# A nanobody against a Nitrosopumilus output domain

The binder covers a helical, largely hydrophobic surface on the Nitrosopumilus output domain-containing protein from a Thermoprotei archaeon. It is a nanobody (VHH) of 122 residues, and it reaches this surface mainly through its loops CDR1, CDR2 and CDR3. Every structure and outcome here is computed, so effects on binding are presumably sensible estimates, but none has been measured.

Target sequence: MGLPTRARLVKEAVDEALSLFGPSVREVVYYHCEVKFGVKREEVVFRLGELMSCLEEIFSEASKVVERQILDRLSVKLKVDLKGRGLRELAEGLEELLASL

Starting nanobody: QVQLVESGGGSVQAGGSLRLSCAASGSGSYIYEMGWYRQAPGKQRELVAAITLPGSTNYADFVKGRFTISRDNAKNTVYLQMNSLKPEDTAVYYCKAAAFSVANPGEEYDYWGQGTQVTVSS

The predicted pose of the binder on its target:
């Protein structure tokens, strides 16, 4: 599995997790990230730190619930344990993590 | 909680124009769609126009071509420009905001204004 394929799995995990809260929440998150942070939908996988900032601006403390759903989906898709990691921590080491799989 | 403040209603002669405004304020909810509904005496409340955050619009068939909905996202305000008004447009016009809970993502609510009267005379 190459890095482009693993990036696609991360993108799918984000889409699926946001969809659990309904299409309105998912579309708002992507809109807000683009308008406020300059993060296009296709760039989110490479800018998970900005995604976390976007979630915090929308949901405040409940952003942690959304963050956990994303991490849970990512754990399943990549077959790795991400307990104890946040999106910002994952963003800092994502390429190395994916390469070690 | 979201509060909606409507303005711009009133009386006009047929063929005239009015512009309705609705400003949303409050906290605890994130508004993803706003719109206008109307209710004439003895009739059910019906959609007039709605607009999403990105600007996608939805118009009822009866107002297509005569009314235009727009949104100022910075002010959380929606406008309805009503042209070529007809007596059958006489109704109370209600602003609606569709939102989800900030604290409980996935919980969705509709908020309504108190309504503003539009009267179109022959």
């Amino acid at each position: 599995m190459g890095l482009p394929t693993r990036a696609r799995l991360v993108k799918e995990a984000v889409d699926e997790a946001l969809s659990l809260f309904g299409p309105s929440v998912r579309e708002v998150v992507y809109y807000h990230c683009e308008v406020k942070f300059g993060v296009k939908r296709e760039e989110v996988v490479f800018r998970l730190g900005e995604l976390m900032s976007c979630l915090e601006e929308i949901f405040s403390e409940a952003s942690k619930v959304v963050e956990r759903q994303i991490l849970d989906r990512l754990s399943v898709k990549l077959k790795v344990d991400l307990k104890g990691r946040g999106l910002r921590e994952l963003a800092e080491g994502l390429e190395e993590l994916l390469a070690s799989l | 909680q979201v509060q909606l403040v409507e303005s711009g209603g009133g009386s006009v002669q047929a063929g005239g124009s009015l512009r309705l405004s609705c400003a949303a304020s409050g906290s605890g909810s994130y508004i993803y769609e706003m719109g206008w509904y109307r209710q004439a005496p003895g009739k059910q409340r019906e959609l007039v126009a709605a607009i999403t955050l990105p600007g996608s619009t939805n118009y009822a068939d009866f107002v297509k071509g005569r009314f235009t909905i727009s949104r100022d996202n910075a002010k959380n305000t929606v406008y309805l420009q009503m042209n070529s008004l007809k007596p059958e447009d006489t109704a109370v016009y209600y602003c609606k905001a569709a939102a989800f809970s900030v604290a409980n993502p996935g919980e969705e609510y509709d908020y309504w204004g108190q309504g503003t009267q539009v009267t179109v005379s022959s």

Numbering is sequential along each chain and follows no antibody scheme. The target offers a nonpolar patch of F21, V25, V28, I58, F59, A62 and V66, along with the polar groups of S24, Y31 and H32.

Substitutions are always in the binder. Each variant is built on and compared with the baseline, the best design so far.

## Contacts across the three loops

What happens when Y30I, L53F and E108S are made together?

Result: The variant underperforms badly in silico and is set aside. It cannot be placed reliably on the target. In the starting design, binder Y30 rests on target V28 and I58 and hydrogen-bonds to H32, binder L53 lies against target Y31, and binder E108 hydrogen-bonds to target S24. Removing polar partners while adding bulk could cause the loss, but no substitution can be singled out.

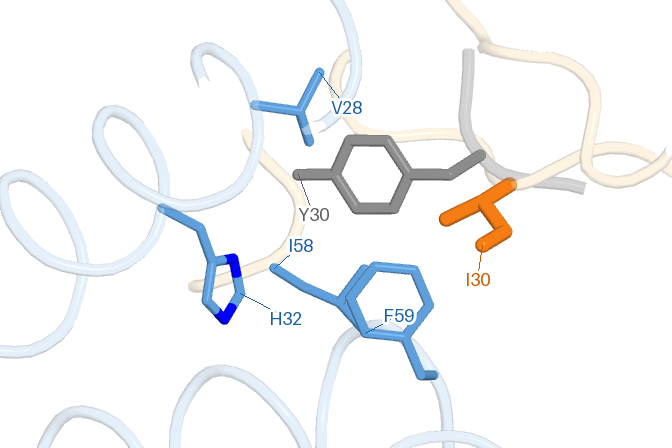
Y30I beside target V28, H32, I58 and F59, with the old side chain gray, the new one orange and target residues blue, as in all close-ups. The close-ups each come from a single predicted structure, whose polar contacts are dashed; the description keeps to bonds found in a majority of the models.

How does L53V in CDR2 fare?

Result: Predicted affinity increases, and V53 enters the baseline. Valine keeps leucine's contact with target Y31. Elsewhere, binder F100 gains contact with target S24, while binder Y30 loses its hydrogen bond to target H32. The shorter side chain may let the loops settle differently, though the contacts do not show why the trade is favorable.

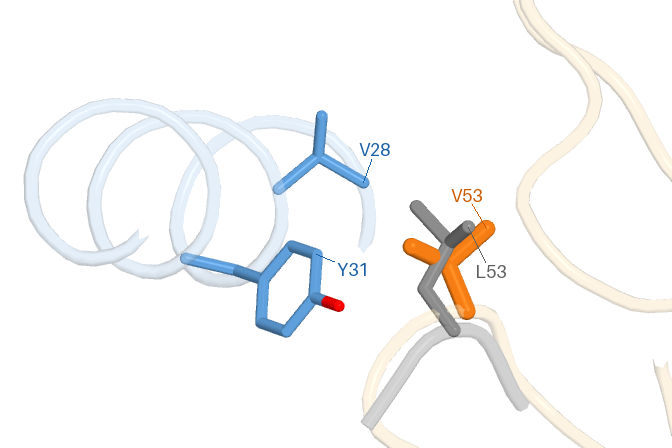
L53V with target V28 and Y31.

What does Y32F do in CDR1?

Result: This variant is expected to be a stronger binder and becomes the baseline. Both rings lie against target S24. The tyrosine has no predicted hydrogen bond to the target here, so removing its hydroxyl may spare the cost of shielding a polar group from water.

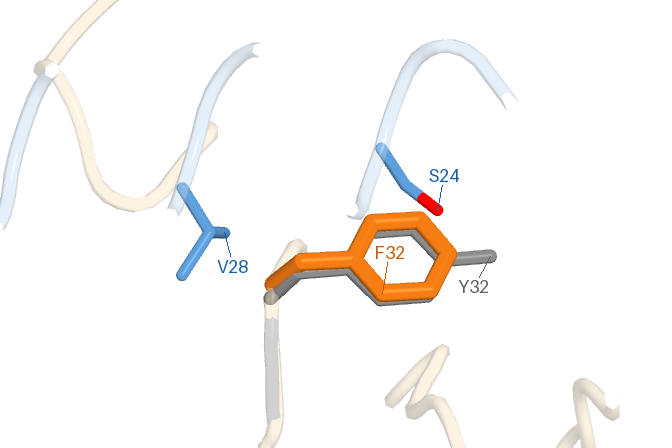
Y32F with target S24 and V28.

What follows from combining V53L, F100I and V102T?

Result: The combination outperforms the baseline in silico, and all three substitutions carry forward. Binder L53, now restored, still meets target Y31. Binder I100 keeps phenylalanine's contacts with target S24, V25, V28 and F59 but gives up I58, while binder position 102 moves from target F59 to I58. Binder Y30 also packs against target H32 and regains its hydrogen bond there.

A smaller residue at 100 may give its neighbors room to settle, but the gain belongs to the set. It does not show that leucine beats valine at 53.

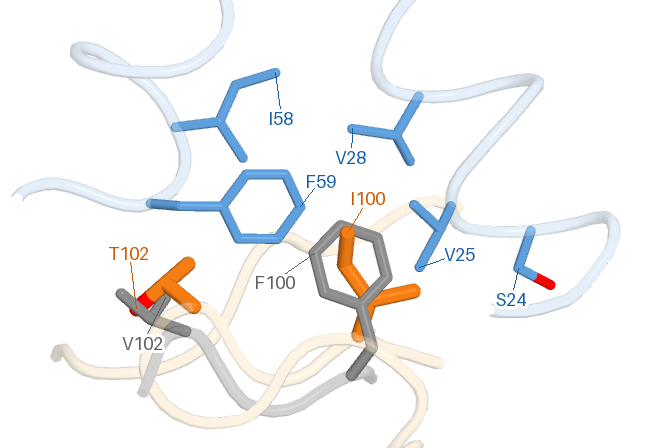
F100I and V102T with target S24, V25, V28, I58 and F59.

## CDR3 along the hydrophobic patch

What is the effect of S101T?

Result: The substitution is predicted to be harmful, so the binder keeps S101. Serine and threonine both only graze target F59, which leaves the loss unexplained by contacts. Threonine's branch next to the backbone might disturb the loop's shape.

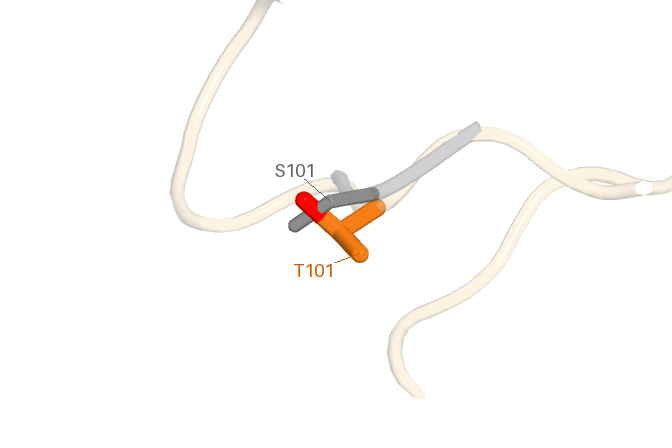
S101T, with no target residue near enough to be drawn.

How does the interface respond to P105W?

Result: Predicted affinity decreases sharply, and the baseline stands. Binder P105 nestles among target F21, F59, A62 and V66, whereas the tryptophan variant has no dependable binding pose. Proline supplies a compact nonpolar ring and restricts the backbone. Tryptophan is also hydrophobic, but it removes that restraint and is probably too large for the space.

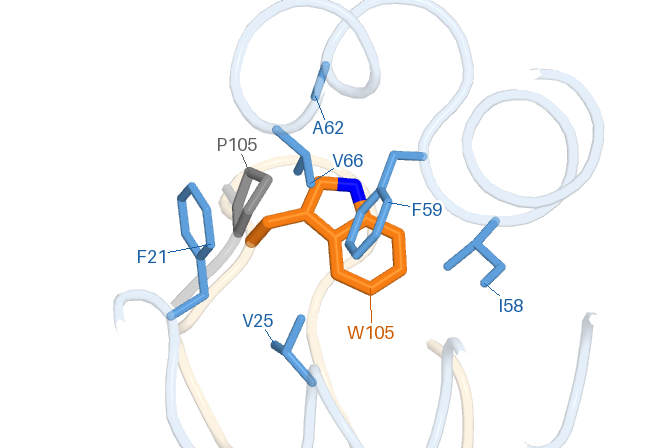
P105W laid onto the baseline pose, with target F21, V25, I58, F59, A62 and V66.

What about G106V, one position along?

Result: The variant is expected to be a much weaker binder and is dropped. Binder G106 only brushes target F21 and V25. Valine packs against F21, but binder P105 loses touch with target A62. The added side chain may lift the proline from its seat, or the turn may need backbone angles that glycine adopts more easily.

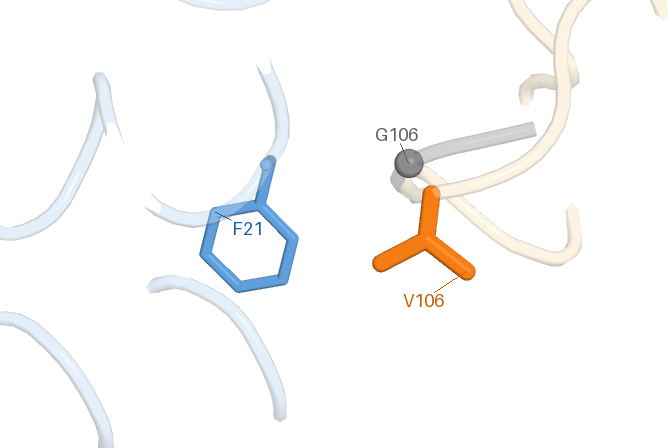
G106V with target F21.

How does P105Q compare with the baseline?

Result: It underperforms by a wide margin in silico, so P105 stays. No trustworthy pose replaces the proline's fit against target F21, F59, A62 and V66. Glutamine brings a flexible, polar side chain to a nonpolar site. Together with the tryptophan variant, this suggests that the position depends on proline's compact shape, its backbone restraint, or both.

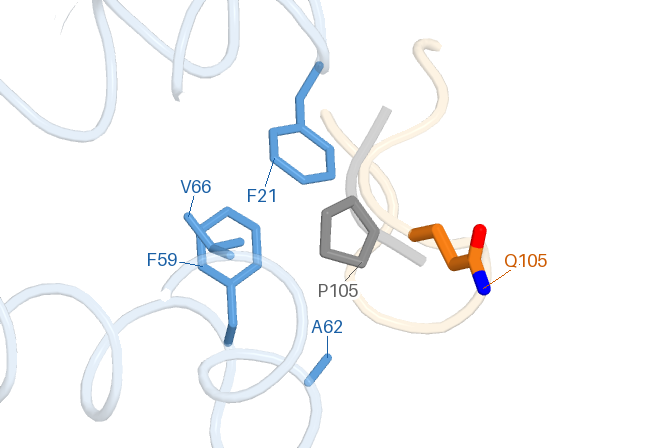
P105Q laid onto the baseline pose, with target F21, F59, A62 and V66.

## Around target S24, V28 and Y31

What does F32L change?

Result: Predicted affinity decreases, and the binder retains F32. Leucine still touches target S24, so the contact partner alone does not explain the difference. A flat ring may fill this space or support the neighboring loops better. Phenylalanine's advantage over both leucine and tyrosine points to an aromatic ring without a hydroxyl.

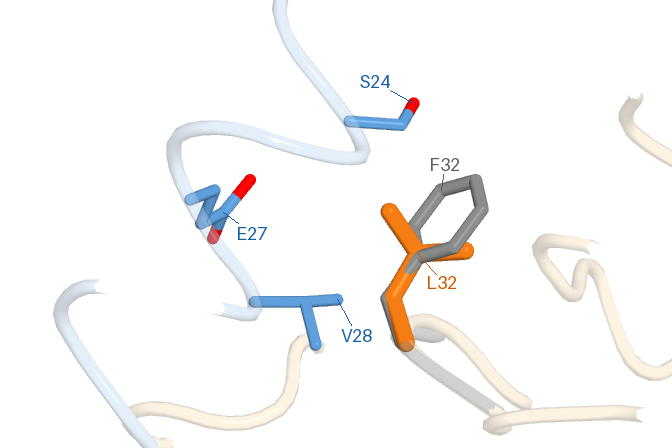
F32L with target S24, E27 and V28.

How does I100Y fare?

Result: It is predicted to be very harmful and is not kept. Binder I100 sits against target S24, V25, V28 and F59, but with tyrosine the complex cannot be modelled with confidence. Phenylalanine occupied this position in earlier baselines, so a ring as such can fit. The extra hydroxyl may be too long or too polar for the site, or the changes at 53 and 102 may have left less room.

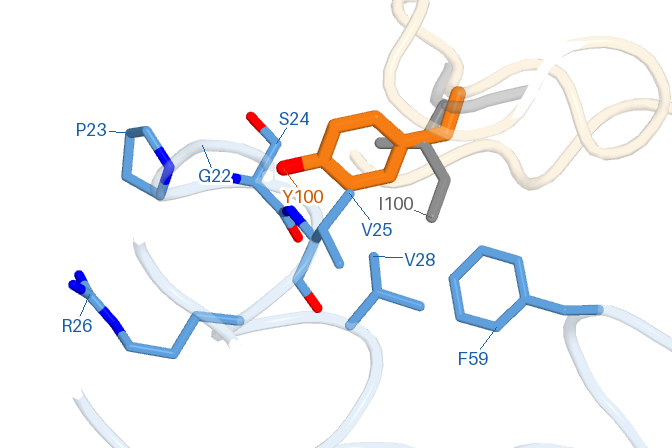
I100Y laid onto the baseline pose, with nearby target residues including S24, V25, V28 and F59.

What is the effect of L53W?

Result: The variant is expected to bind more weakly, leaving L53 in place. Tryptophan still meets target Y31, and binder F32 gains contact with target V28. However, the binder's framework residue N73 loses its hydrogen bond to target Y31. The large ring may shift how that tyrosine is held, costing more than the new packing returns.

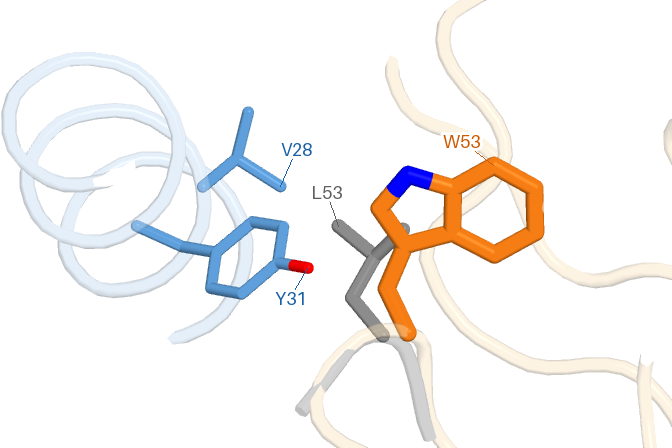
L53W with target V28 and Y31.

What happens with F32Y, L53F and T102Q together?

Result: The variant falls far below the baseline in silico and is discarded, despite several new contacts. Binder Y32 adds a hydrogen bond to target S24 and packing on V28. Binder Q102 swaps packing against target I58 for a hydrogen bond to its backbone. Binder F53 leaves target Y31 for V35 and K36, and binder P54 also meets target V35.

Meanwhile, binder N73 loses its bond to target Y31, and binder I100 loses contact with target S24. The weakened hold on Y31 echoes the L53W variant, but the blame cannot be divided among these substitutions. Extra hydrogen bonds do not guarantee a better predicted interface.

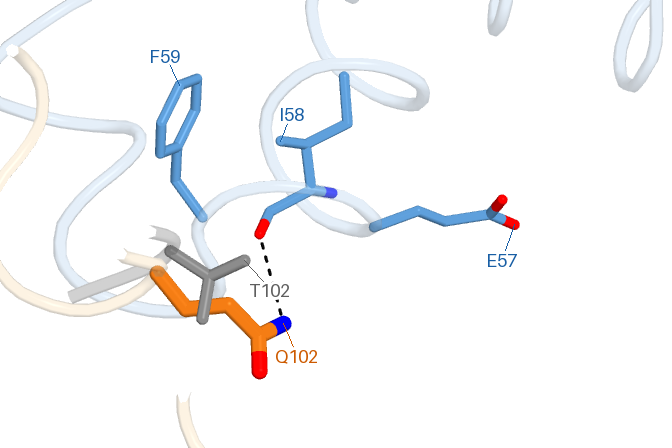
T102Q with target E57, I58 and F59.

## Around target H32, I58 and A62

What does Y30E do?

Result: Predicted affinity decreases steeply, so Y30 is retained. The binder's tyrosine spans target V28, H32 and I58 and hydrogen-bonds to H32. Glutamate keeps only the V28 contact, and the binder shifts on the target. A charged group probably makes a poor replacement for a broad ring against these mostly nonpolar partners.

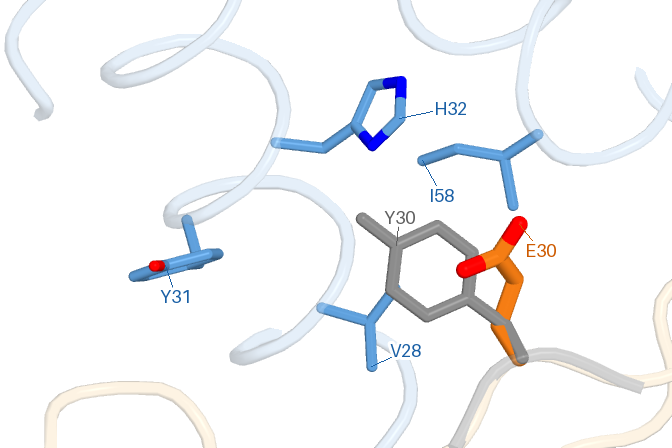
Y30E with target V28, Y31, H32 and I58.

And Y30N?

Result: This substitution is also predicted to be very harmful, and the baseline is unchanged. No reliable pose emerges to replace the tyrosine's contacts with target V28, H32 and I58. Asparagine is neutral, so charge cannot be the whole explanation at this position. The ring's reach and packing probably matter most, since the L53V variant improved even without the hydrogen bond to target H32.

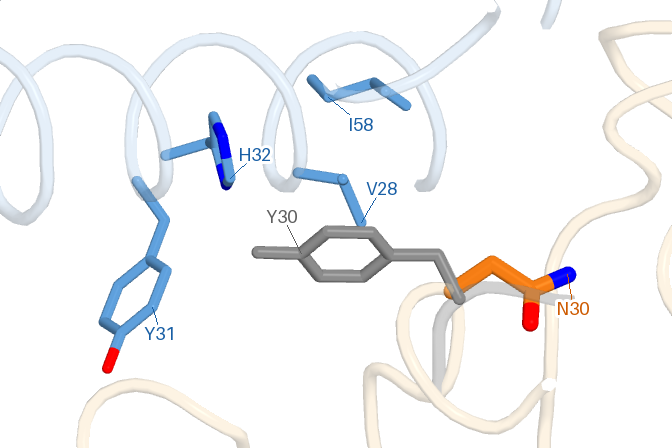
Y30N laid onto the baseline pose, with target V28, Y31, H32 and I58.

How does T102Y compare?

Result: The variant is expected to be a far weaker binder, and T102 stays. Both residues pack against target I58, so the contacts offer no clear reason. Valine and threonine each serve here in a baseline, which suggests that a small, branched residue suits the loop better than a large ring.

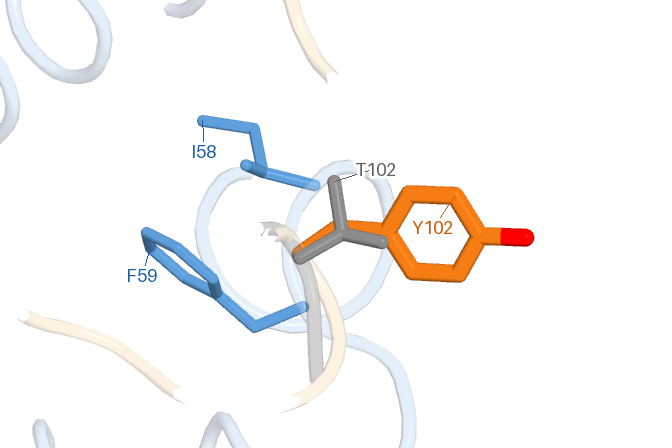
T102Y with target I58 and F59.

What is the effect of A103K?

Result: It is predicted to be harmless but brings no clear gain, so the baseline keeps A103. Alanine and lysine each make only glancing contact with target A62. The lysine probably points toward water, where its length and charge cost little.

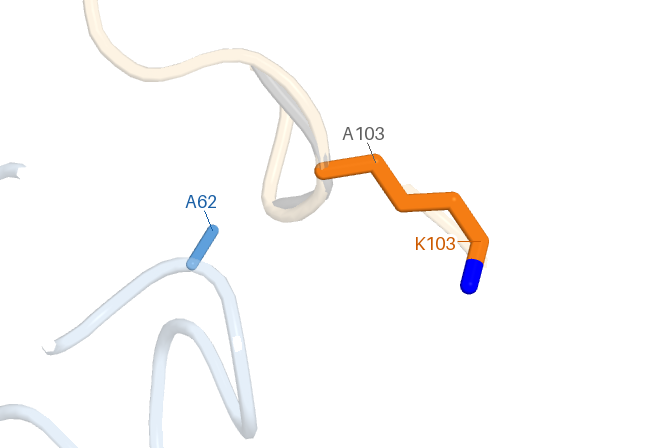
A103K with target A62.

## CDR1, CDR2 and CDR3 together

What comes of combining F32P, L53I and I100F?

Result: The combination underperforms severely in silico and is not carried forward. Its pose is too uncertain to interpret. In the baseline, binder F32 meets target S24, binder L53 meets target Y31, and binder I100 meets target S24, V25, V28 and F59. Proline is a plausible culprit because it removes an aromatic ring and a backbone hydrogen-bond donor, but this variant does not isolate it.

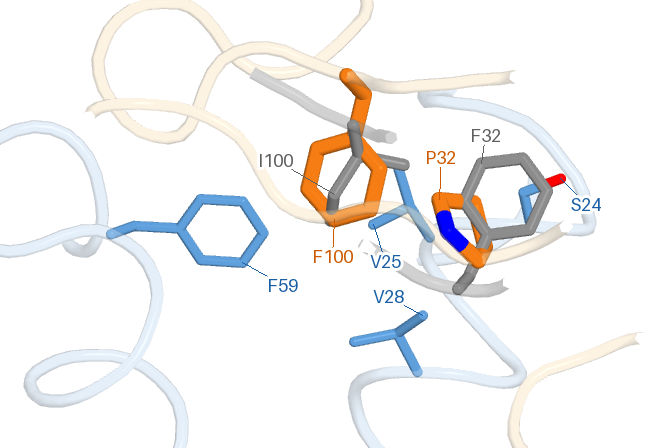
I100F and F32P with target S24, V25, V28 and F59.

## What this target wants from a binder

The best design overall is the baseline reached with V53L, F100I and V102T. It differs from the start by Y32F, F100I and V102T, because position 53 returns to leucine. It is expected to be a much stronger binder than the starting design, and its interface is modelled with confidence.

Final nanobody: QVQLVESGGGSVQAGGSLRLSCAASGSGSYIFEMGWYRQAPGKQRELVAAITLPGSTNYADFVKGRFTISRDNAKNTVYLQMNSLKPEDTAVYYCKAAAISTANPGEEYDYWGQGTQVTVSS

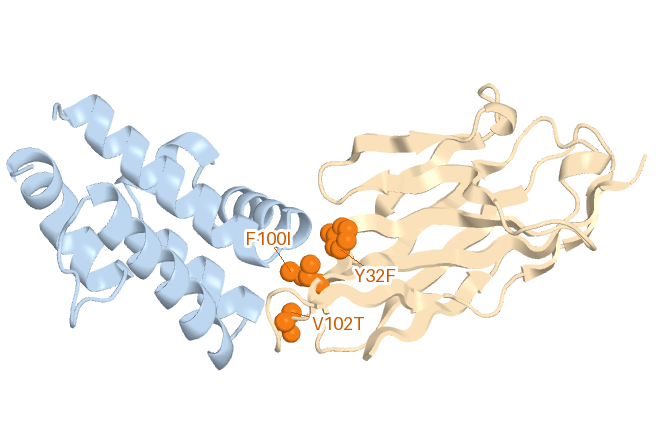
The whole final complex, with the target pale blue, the binder pale orange and the side chains that differ from the start as orange spheres.

The predictions favor close-fitting, mostly nonpolar side chains over the target's hydrophobic patch. In CDR3, that means binder P105 against target F21, F59, A62 and V66, followed by glycine at 106. It also means a hydrophobic residue such as I100 over target V25, V28 and F59, and a small one such as T102 beside target I58, although those two are supported only as part of a combination. Serine is preferred to threonine at 101, while 103 tolerates lysine.

In CDR1, the predictions favor binder Y30 across target V28, H32 and I58, and binder F32 against target S24. In CDR2, they favor leucine or valine at 53 against target Y31. Hydrogen bonds from binder N73 to target Y31 and from binder E108 to target S24 complete the interface, though neither residue is tested alone.

The predictions argue against glutamate or asparagine at binder position 30, large rings at 53 or 102, tyrosine at 100, and disturbing the P105–G106 pair. On this surface, a new contact seems worth little if it displaces those already holding the binder in place.